Designing a minibinder against a response regulatory domain

The target was a response regulatory domain-containing protein from candidate phyla bacteria.

Target sequence: MDILIVDDEAVLAAMVLMMLNGRGYHASVAGDGRRAAEMIKMDPPDLVISDLAMPTMDGLQLLEWLRNHRSLDKVKFMIMTGKQNVLGPLKRHSIEADDSIAKPFTEEQLLAKVIKLIGHPAKKE

Starting binder, 65 residues: DEEVFDEVERLIREYLDPELARIALGDVRAKRRALRRSTDPVERRAIYREMRYLLAQLEVMIPGR

Here is the predicted structure of the unmutated complex.
């Protein structure tokens, strides 16, 4: 798995999944942070793209969980943010995402950040 | 008015692969049901805001803008 998309908004998750798979990445979706953590432990991705605001376990909590697992320290983490509070909640003392993208975003903006973080998709996966 | 729901559903049907569209449409319909059941003005405004935000995201991601 190259990319794990973590978002409780099924419509946006489906759009992002379709775009990334259409560009040659192998992407999967988790509907919440608990499920995402299970999937990451089973098959660590190169990149997690997580929504910030989620019920139960939000994107900052998932990032914190990830950073507390030293075996997963190579996993890149990108936050998808809403308009109102783009960078403020990301500053939870000593814990930072590798990048963020503000909603709404274009396919090109998404791909540019993904390529920056993990490079181009593998030719055969 | 539920016009925002209709427009989001239209875009989903037009641009998502059939399997993904079924999942996405199920979620939109669940939100519409939640709106129709709700009598709390704060909750109703939040649902509408969420749908408008979703519509804006879809319009930016879909080609031909």
């Amino acid at each position: 798995m190259d990319i794990l998309i973590v978002d409780d908004e099924a419509v946006l998750a489906a759009m992002v999944l379709m775009m990334l798979n259409g560009r040659g990445y192998h992407a999967s979706v988790a509907g919440d942070g608990r499920r995402a953590a299970e999937m990451i432990k089973m098959d660590p991705p190169d990149l997690v793209i997580s929504d910030l605001a989620m019920p139960t376990m939000d994107g900052l909590q998932l990032l914190e969980w990830l950073r507390n697992h030293r075996s997963l320290d190579k996993v890149k983490f990108m936050i998808m943010t809403g308009k109102q509070n783009v960078l403020g909640p990301l500053k939870r003392h000593s814990i930072e995402a590798d990048d963020s993208i503000a909603k709404p975003f274009t396919e090109e903006q998404l791909l540019a950040k993904v390529i920056k973080l993990i490079g181009h998709p593998a030719k055969k996966e | 008015d539920e016009e925002v729901f209709d427009e989001v559903e239209r875009l989903i049907r037009e641009y998502l692969d059939p399997e993904l569209a079924r999942i996405a449409l199920g979620d939109v319909r669940a939100k519409r049901r939640a709106l129709r059941r709700s009598t709390d003005p704060v909750e109703r405004r939040a649902i509408y805001r969420e749908m408008r935000y979703l519509l804006a995201q879809l319009e930016v991601m879909i080609p031909g803008r």

All structures here, and all gains, losses and ties, were computed rather than measured.

The first step mutated the binder's lysine 31 to leucine and glutamine 57 to methionine. The complex was predicted to be looser than with the starting design, which remained the current lead. Lys31, in helix 2, had formed a salt bridge with target Glu9, which leucine could not replace. In helix 3, Met57 still touched target Leu12 and Pro104 but lacked glutamine's packing and backbone hydrogen bond to Phe105. Either lost polar interaction could have mattered.

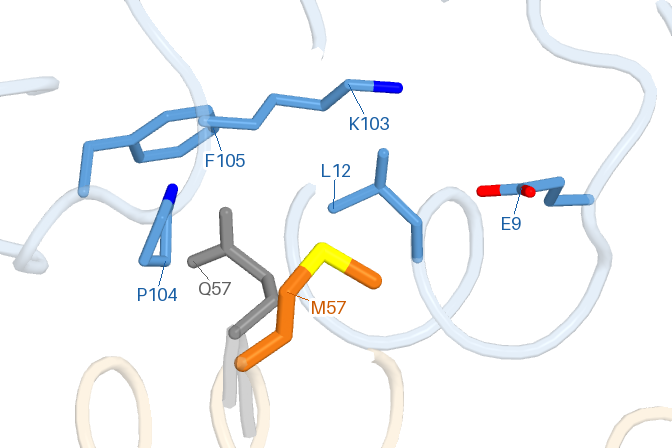
Glutamine 57 to methionine near target Leu12, Pro104 and Phe105, with the old side chain gray, the new one orange and target residues blue. Dashes in these pictures mark polar contacts in a single prediction; only those that persist from model to model count as bonds in the text.

Next came isoleucine 23 to valine and leucine 54 to phenylalanine. This variant was expected to bind far less tightly than the current lead. Position 23 only grazed target Ala10 either way. Phe54 kept leucine's contacts with target Glu9 and Val11, but binder Leu58 lost target Val11 and binder Met61 lost target Leu12. The larger ring may have disturbed how helix 3 sat.

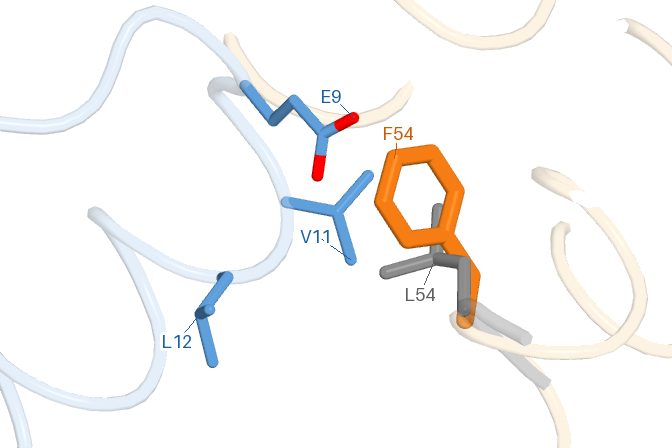
Leucine 54 to phenylalanine beside target Glu9, Val11 and Leu12.

Alanine 56 to glutamate was paired with methionine 61 to leucine, both in helix 3. By the model's reckoning this was a stronger binder, and it became the current lead. Where alanine had just brushed target Pro104, the longer glutamate rested against it and formed a salt bridge with target Lys83. Leu61 gave up target Leu12 and Met15 but kept Met19 and Phe105. The new charge pair or a neater hydrophobic fit could explain the gain.

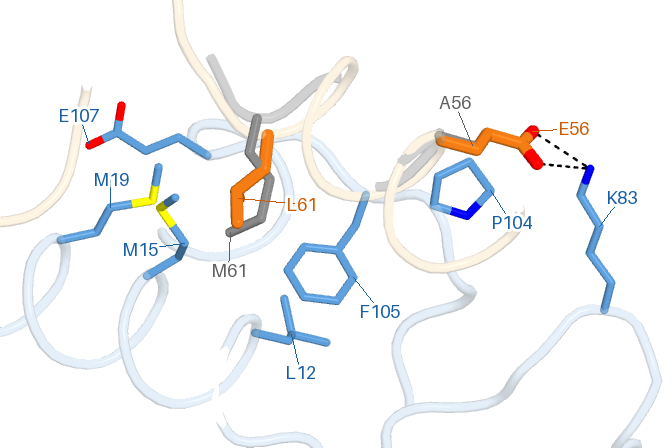
Methionine 61 to leucine and alanine 56 to glutamate, with target Met19, Lys83, Pro104 and Phe105.

With valine 60 changed to tryptophan and leucine 61 to arginine, the predicted complex was far looser, and the pair was dropped. The binder could not be placed reliably. Val60 had lain against target Pro104, Phe105 and Thr106, beside Leu61 on Met19 and Phe105. A bulky ring and a charge were plausibly a poor match for this largely nonpolar patch.

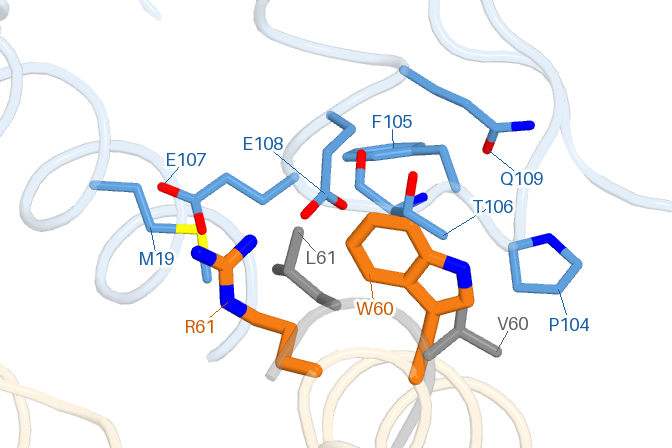
Leucine 61 to arginine and valine 60 to tryptophan, laid onto the earlier pose near target Met19, Phe105 and Thr106.

The following step took leucine 20 to histidine and lysine 31 to glycine. Modelled binding was much weaker than the current lead's. In helix 2, the more polar His20 touched target Ala14 and Leu17, where leucine had touched Ala14 and Met18. Gly31 removed the salt bridge to target Glu9, and glycine also tends to destabilize helices.

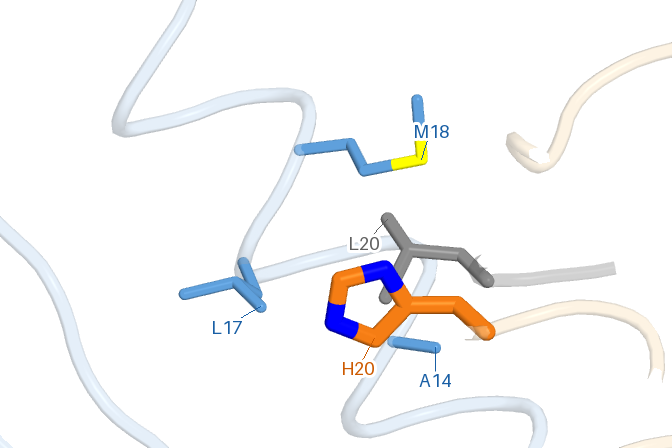
Leucine 20 to histidine beside target Ala14, Leu17 and Met18.

Leucine 11 to methionine came with glutamine 57 to asparagine. The model rated this a far weaker binder and found no dependable arrangement for it. Leu11, in helix 1, had only skimmed target Met15, whereas Gln57 had been hydrogen bonded to the target's Phe105 backbone. Asparagine carries the same amide on a shorter stem and perhaps could not reach.

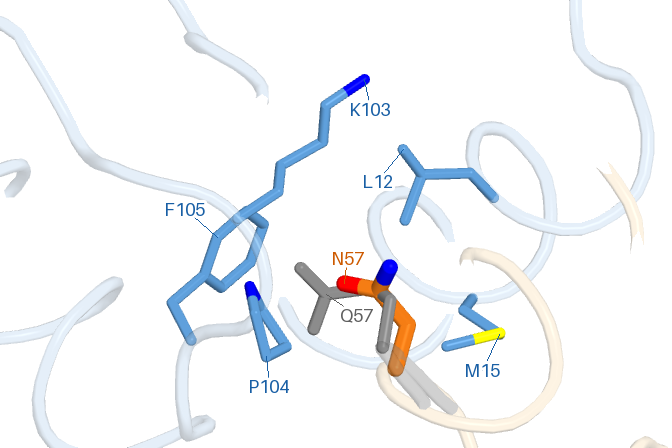
Glutamine 57 to asparagine near target Leu12, Pro104 and Phe105.

After leucine 11 was changed to glutamine and tyrosine 53 to isoleucine, the computed complex was far looser, with no trustworthy placement. Leu11 had been marginal to the interface, as had Tyr53 of helix 3, near target Lys83 and Gln84. Such faint contacts did not explain the loss; the binder's own fold may have suffered.

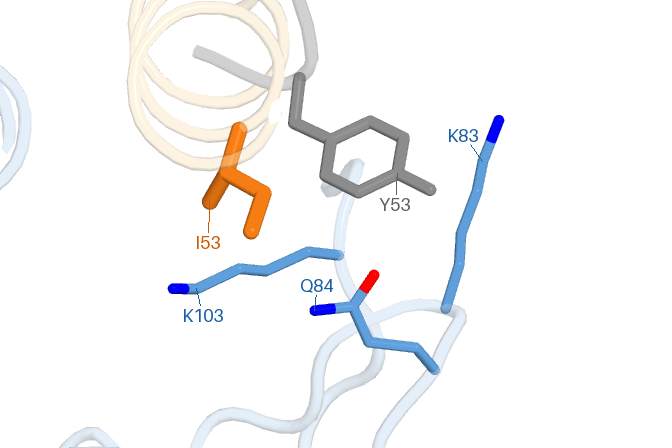
Tyrosine 53 to isoleucine, laid onto the earlier pose near target Lys83, Gln84 and Lys103.

A variant carrying leucine 54 to methionine and leucine 61 to isoleucine was predicted to bind far less tightly. Again its position was uncertain. The leucines had met target Glu9 and Val11, and Met19 and Phe105, respectively. Both mutations preserved hydrophobicity, suggesting that shape mattered too: methionine is more flexible, and isoleucine branches nearer the backbone.

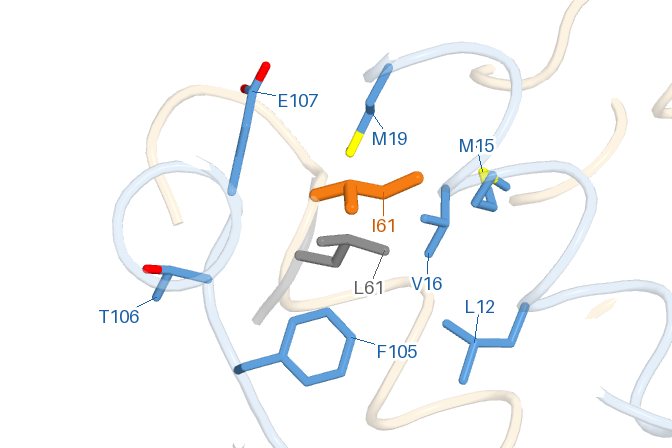
Leucine 61 to isoleucine, laid onto the earlier pose near target Met15, Met19 and Phe105.

Aspartate 27 to serine was combined with proline 63 to aspartate. The model judged this a stronger binder, making it the current lead. Asp27, in helix 2, had touched target Ala10 while holding a negative charge near Glu9. Neutral serine only brushed that region, so relief of repulsion was a plausible cause. In the terminal loop, Pro63 had grazed target Glu107 and Asp63 made no lasting contact, leaving its contribution unclear.

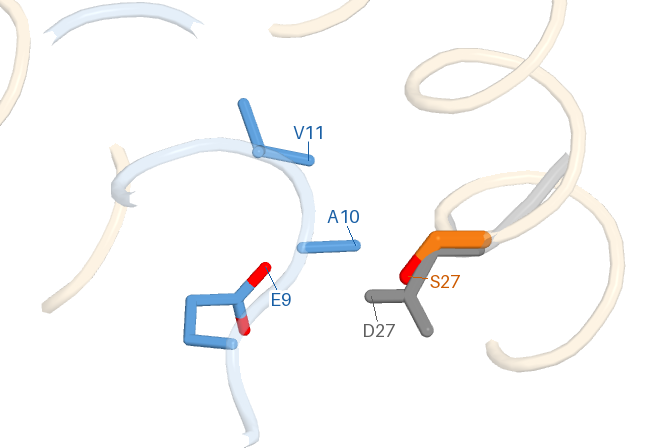
Aspartate 27 to serine beside target Glu9, Ala10 and Val11.

With leucine 11 mutated to phenylalanine and leucine 20 to isoleucine, the complex was expected to be looser than with the current lead. Phe11 skimmed target Met15 just as leucine had. Ile20 kept target Ala14 and Met18 but lost Leu17, perhaps because its branching shortened its reach.

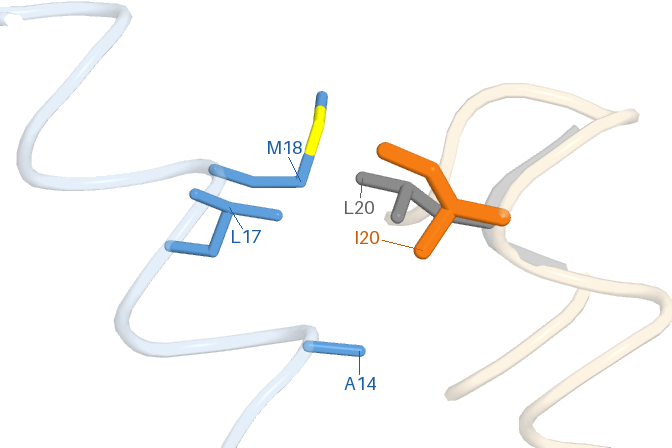
Leucine 20 to isoleucine beside target Ala14, Leu17 and Met18.

Isoleucine 23 to valine then returned, alongside isoleucine 62 to leucine. This variant was predicted to bind more tightly and became the current lead. Position 23 stayed off the target, and position 62, ending helix 3, stayed on target Met15. However, binder Arg65 now lay against target Met19 and formed a salt bridge with Glu107. Leucine suits helices better than isoleucine and may have settled the binder's tail. Val23's presence here also pointed suspicion at Phe54 for the earlier loss.

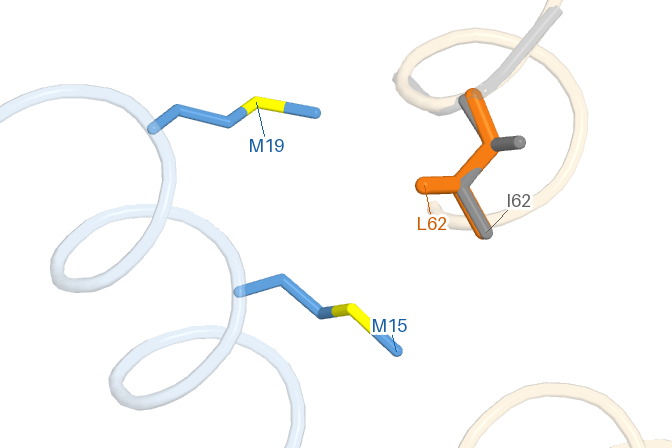
Isoleucine 62 to leucine beside target Met15 and Met19.

Glutamate 50 to leucine and leucine 61 to phenylalanine gave, by the model's estimate, a far weaker binder. Leu50, in helix 3, merely grazed target Glu9. Phe61 kept target Met19 but traded Phe105 and Glu107 for Met15 and Met18, while binder Tyr15 and Leu62 lost target Met15. The ring apparently crowded its neighbors, and a new hydrogen bond from binder Tyr53 to target Lys103 did not compensate.

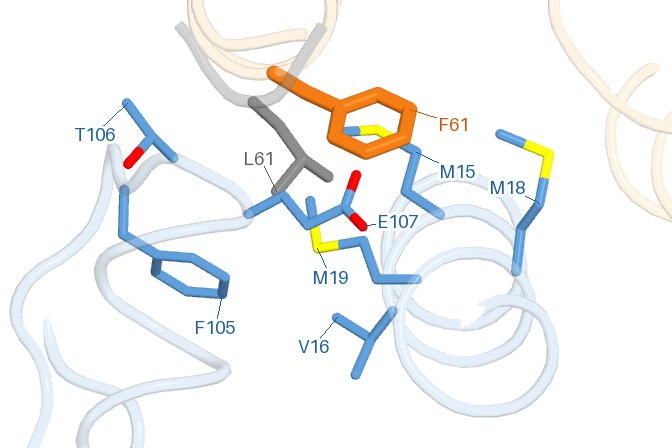
Leucine 61 to phenylalanine among target Met15, Met18, Met19 and Phe105.

When leucine 58 became asparagine and leucine 62 became lysine, the modelled complex was far looser and had no reliable geometry. Both leucines had covered target Met15, and Leu58 also covered Val11. Polar replacements would probably give up water there without gaining hydrogen-bonding partners.

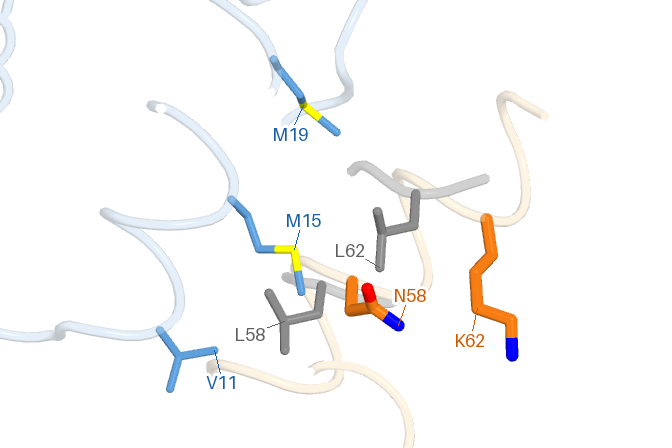
Leucine 58 to asparagine and leucine 62 to lysine, laid onto the earlier pose near target Val11, Met15 and Met19.

The variant with tyrosine 15 to leucine and alanine 24 to asparagine was expected to bind much less tightly. It too lacked a convincing placement. Binder Tyr15, in helix 1, had leaned on target Met15, and Ala24, in helix 2, on target Val11. The small alanine probably allowed a close approach that the larger, polar asparagine obstructed, though losing the aromatic ring may have contributed.

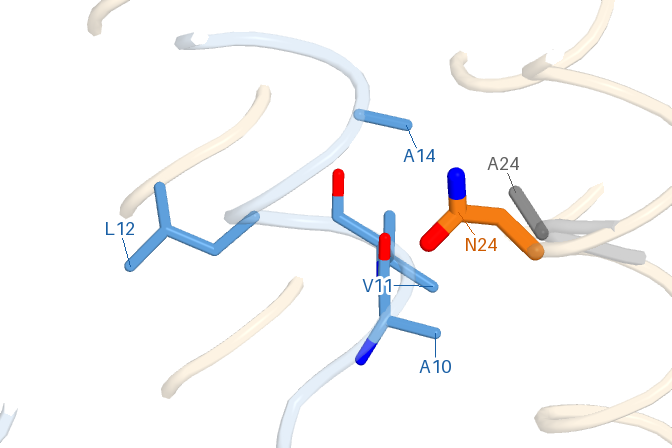
Alanine 24 to asparagine, laid onto the earlier pose near target Ala10, Val11 and Ala14.

Leucine 58 to phenylalanine with leucine 61 to histidine was reckoned a far weaker binder. Phe58 retained target Val11 and Met15, but His61 held only Met19, losing Phe105 and Glu107. Binder Tyr15 and Leu62 again came off target Met15, suggesting that rings fitted poorly on this stretch of helix 3.

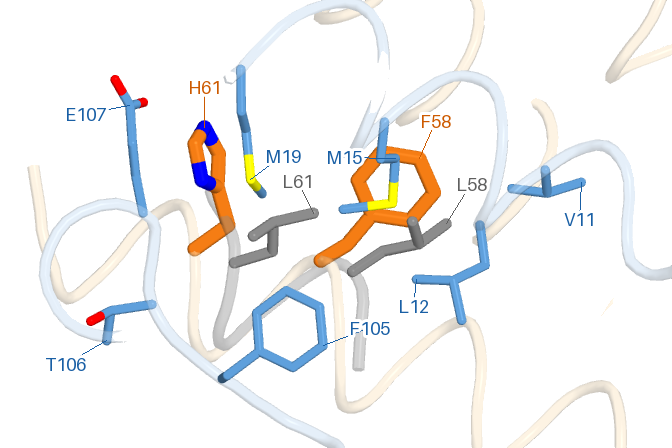
Leucine 61 to histidine and leucine 58 to phenylalanine, with target Val11, Met15, Met19 and Phe105.

With tyrosine 15 mutated to phenylalanine and valine 60 to alanine, the predicted complex was about as tight as with the current lead, which was kept. Binder Phe15 only brushed target Met15 and Met18, and Ala60 retained target Pro104 while losing Phe105 and Thr106. Those lost contacts seemed dispensable, unless offset by binder Leu20 regaining target Met18.

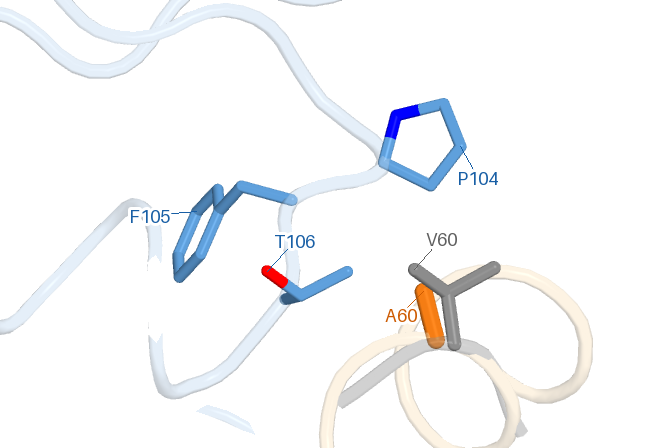
Valine 60 to alanine beside target Pro104, Phe105 and Thr106.

Leucine 16 to arginine and leucine 20 to valine were computed to weaken binding greatly. Leu16, in the loop after helix 1, had spanned target Ala14, Met15 and Met18, whereas arginine made no stable contact. Val20 exchanged target Leu17 for Ala14 and Met18, and binder Arg65 lost its hold on the target. Uncovering the hydrophobic surface under Leu16 was one likely cost.

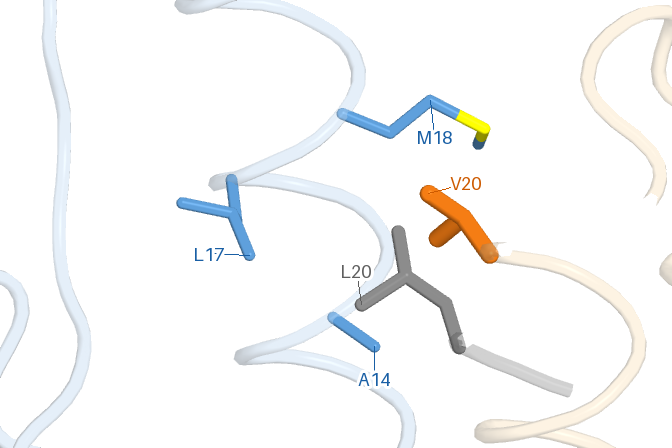
Leucine 20 to valine beside target Ala14, Leu17 and Met18.

Lysine 31 to arginine with glutamate 56 to arginine made, in the model, as good a binder as the current lead, which stayed in place. Arg31 preserved the salt bridge to target Glu9, so either positive side chain seemed adequate. Arg56 only skimmed target Pro104, where glutamate had packed against it. Tolerance of this charge reversal suggested that the earlier pairing with target Lys83 was not essential.

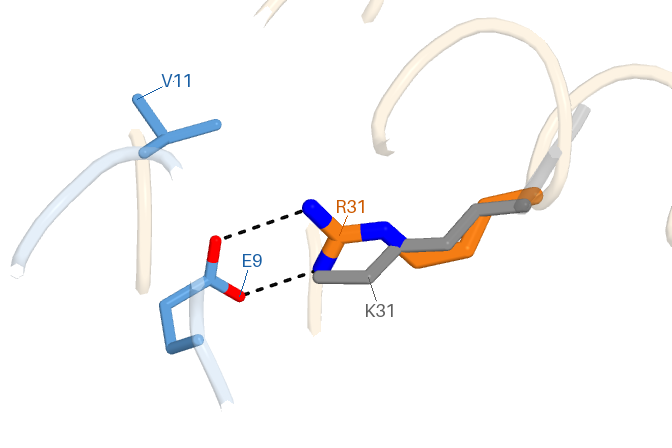
Lysine 31 to arginine beside target Glu9 and Val11.

With valine 8 changed to alanine and leucine 62 to tyrosine, the complex was predicted to be far looser. Ala8, in helix 1, lost valine's faint touch on target Val11. Tyr62 left target Met15, and binder Arg65 lost both target Met19 and its salt bridge with Glu107. This fitted the idea that position 62 helped arrange the tail, although the smaller Ala8 might also have loosened the fold.

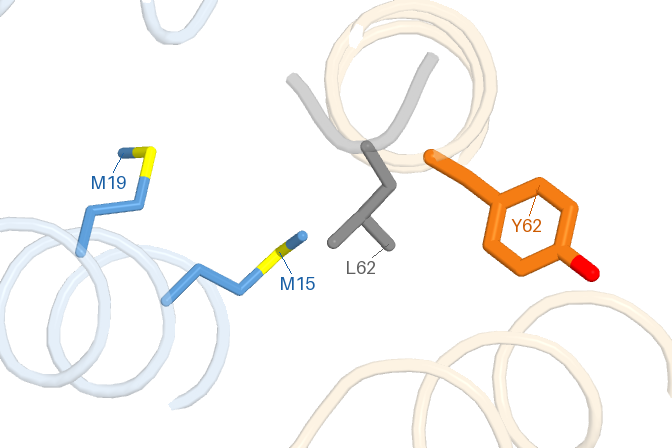
Leucine 62 to tyrosine near target Met15 and Met19.

The best design overall carried isoleucine 23 to valine, aspartate 27 to serine, alanine 56 to glutamate, methionine 61 to leucine, isoleucine 62 to leucine and proline 63 to aspartate. It was predicted to bind far better than the starting design, with a confidently modelled interface.

Final binder: DEEVFDEVERLIREYLDPELARVALGSVRAKRRALRRSTDPVERRAIYREMRYLLEQLEVLLDGR

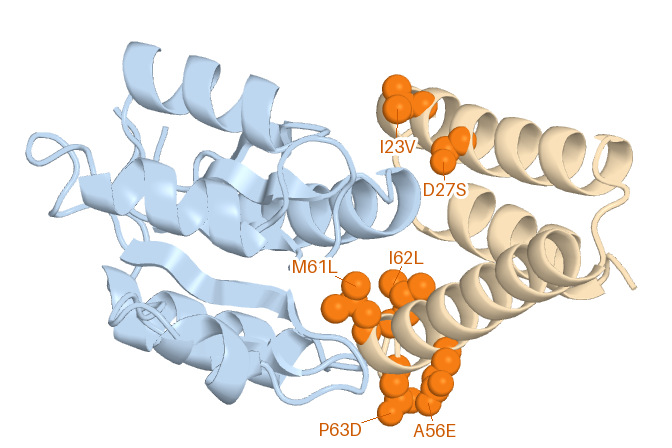
The whole final complex, with the target pale blue, the binder pale orange and side chains that differ from the start as orange spheres.

Because mutations came in pairs, the lessons for single positions remained inferences. The predictions favored hydrophobic cover for the target helix bearing Val11, Ala14, Met15, Leu17, Met18 and Met19. The binder supplied it with leucines at 16, 20, 54, 58, 61 and 62, supported by Ile12, an aromatic residue at 15 and a small alanine at 24. Against the target's Pro104 to Thr106 loop, they favored glutamine at binder position 57 for its backbone hydrogen bond, and valine or alanine at 60.

Around the edge, the predictions favored lysine or arginine at binder position 31 facing target Glu9, neutral serine over aspartate at 27, and Arg65 within reach of target Glu107. Position 56 accepted either charge. They disfavored polar or charged residues at the leucine sites, rings at 54, 58, 60, 61 and 62, and even similar aliphatic replacements for leucine at 20, 54 and 61.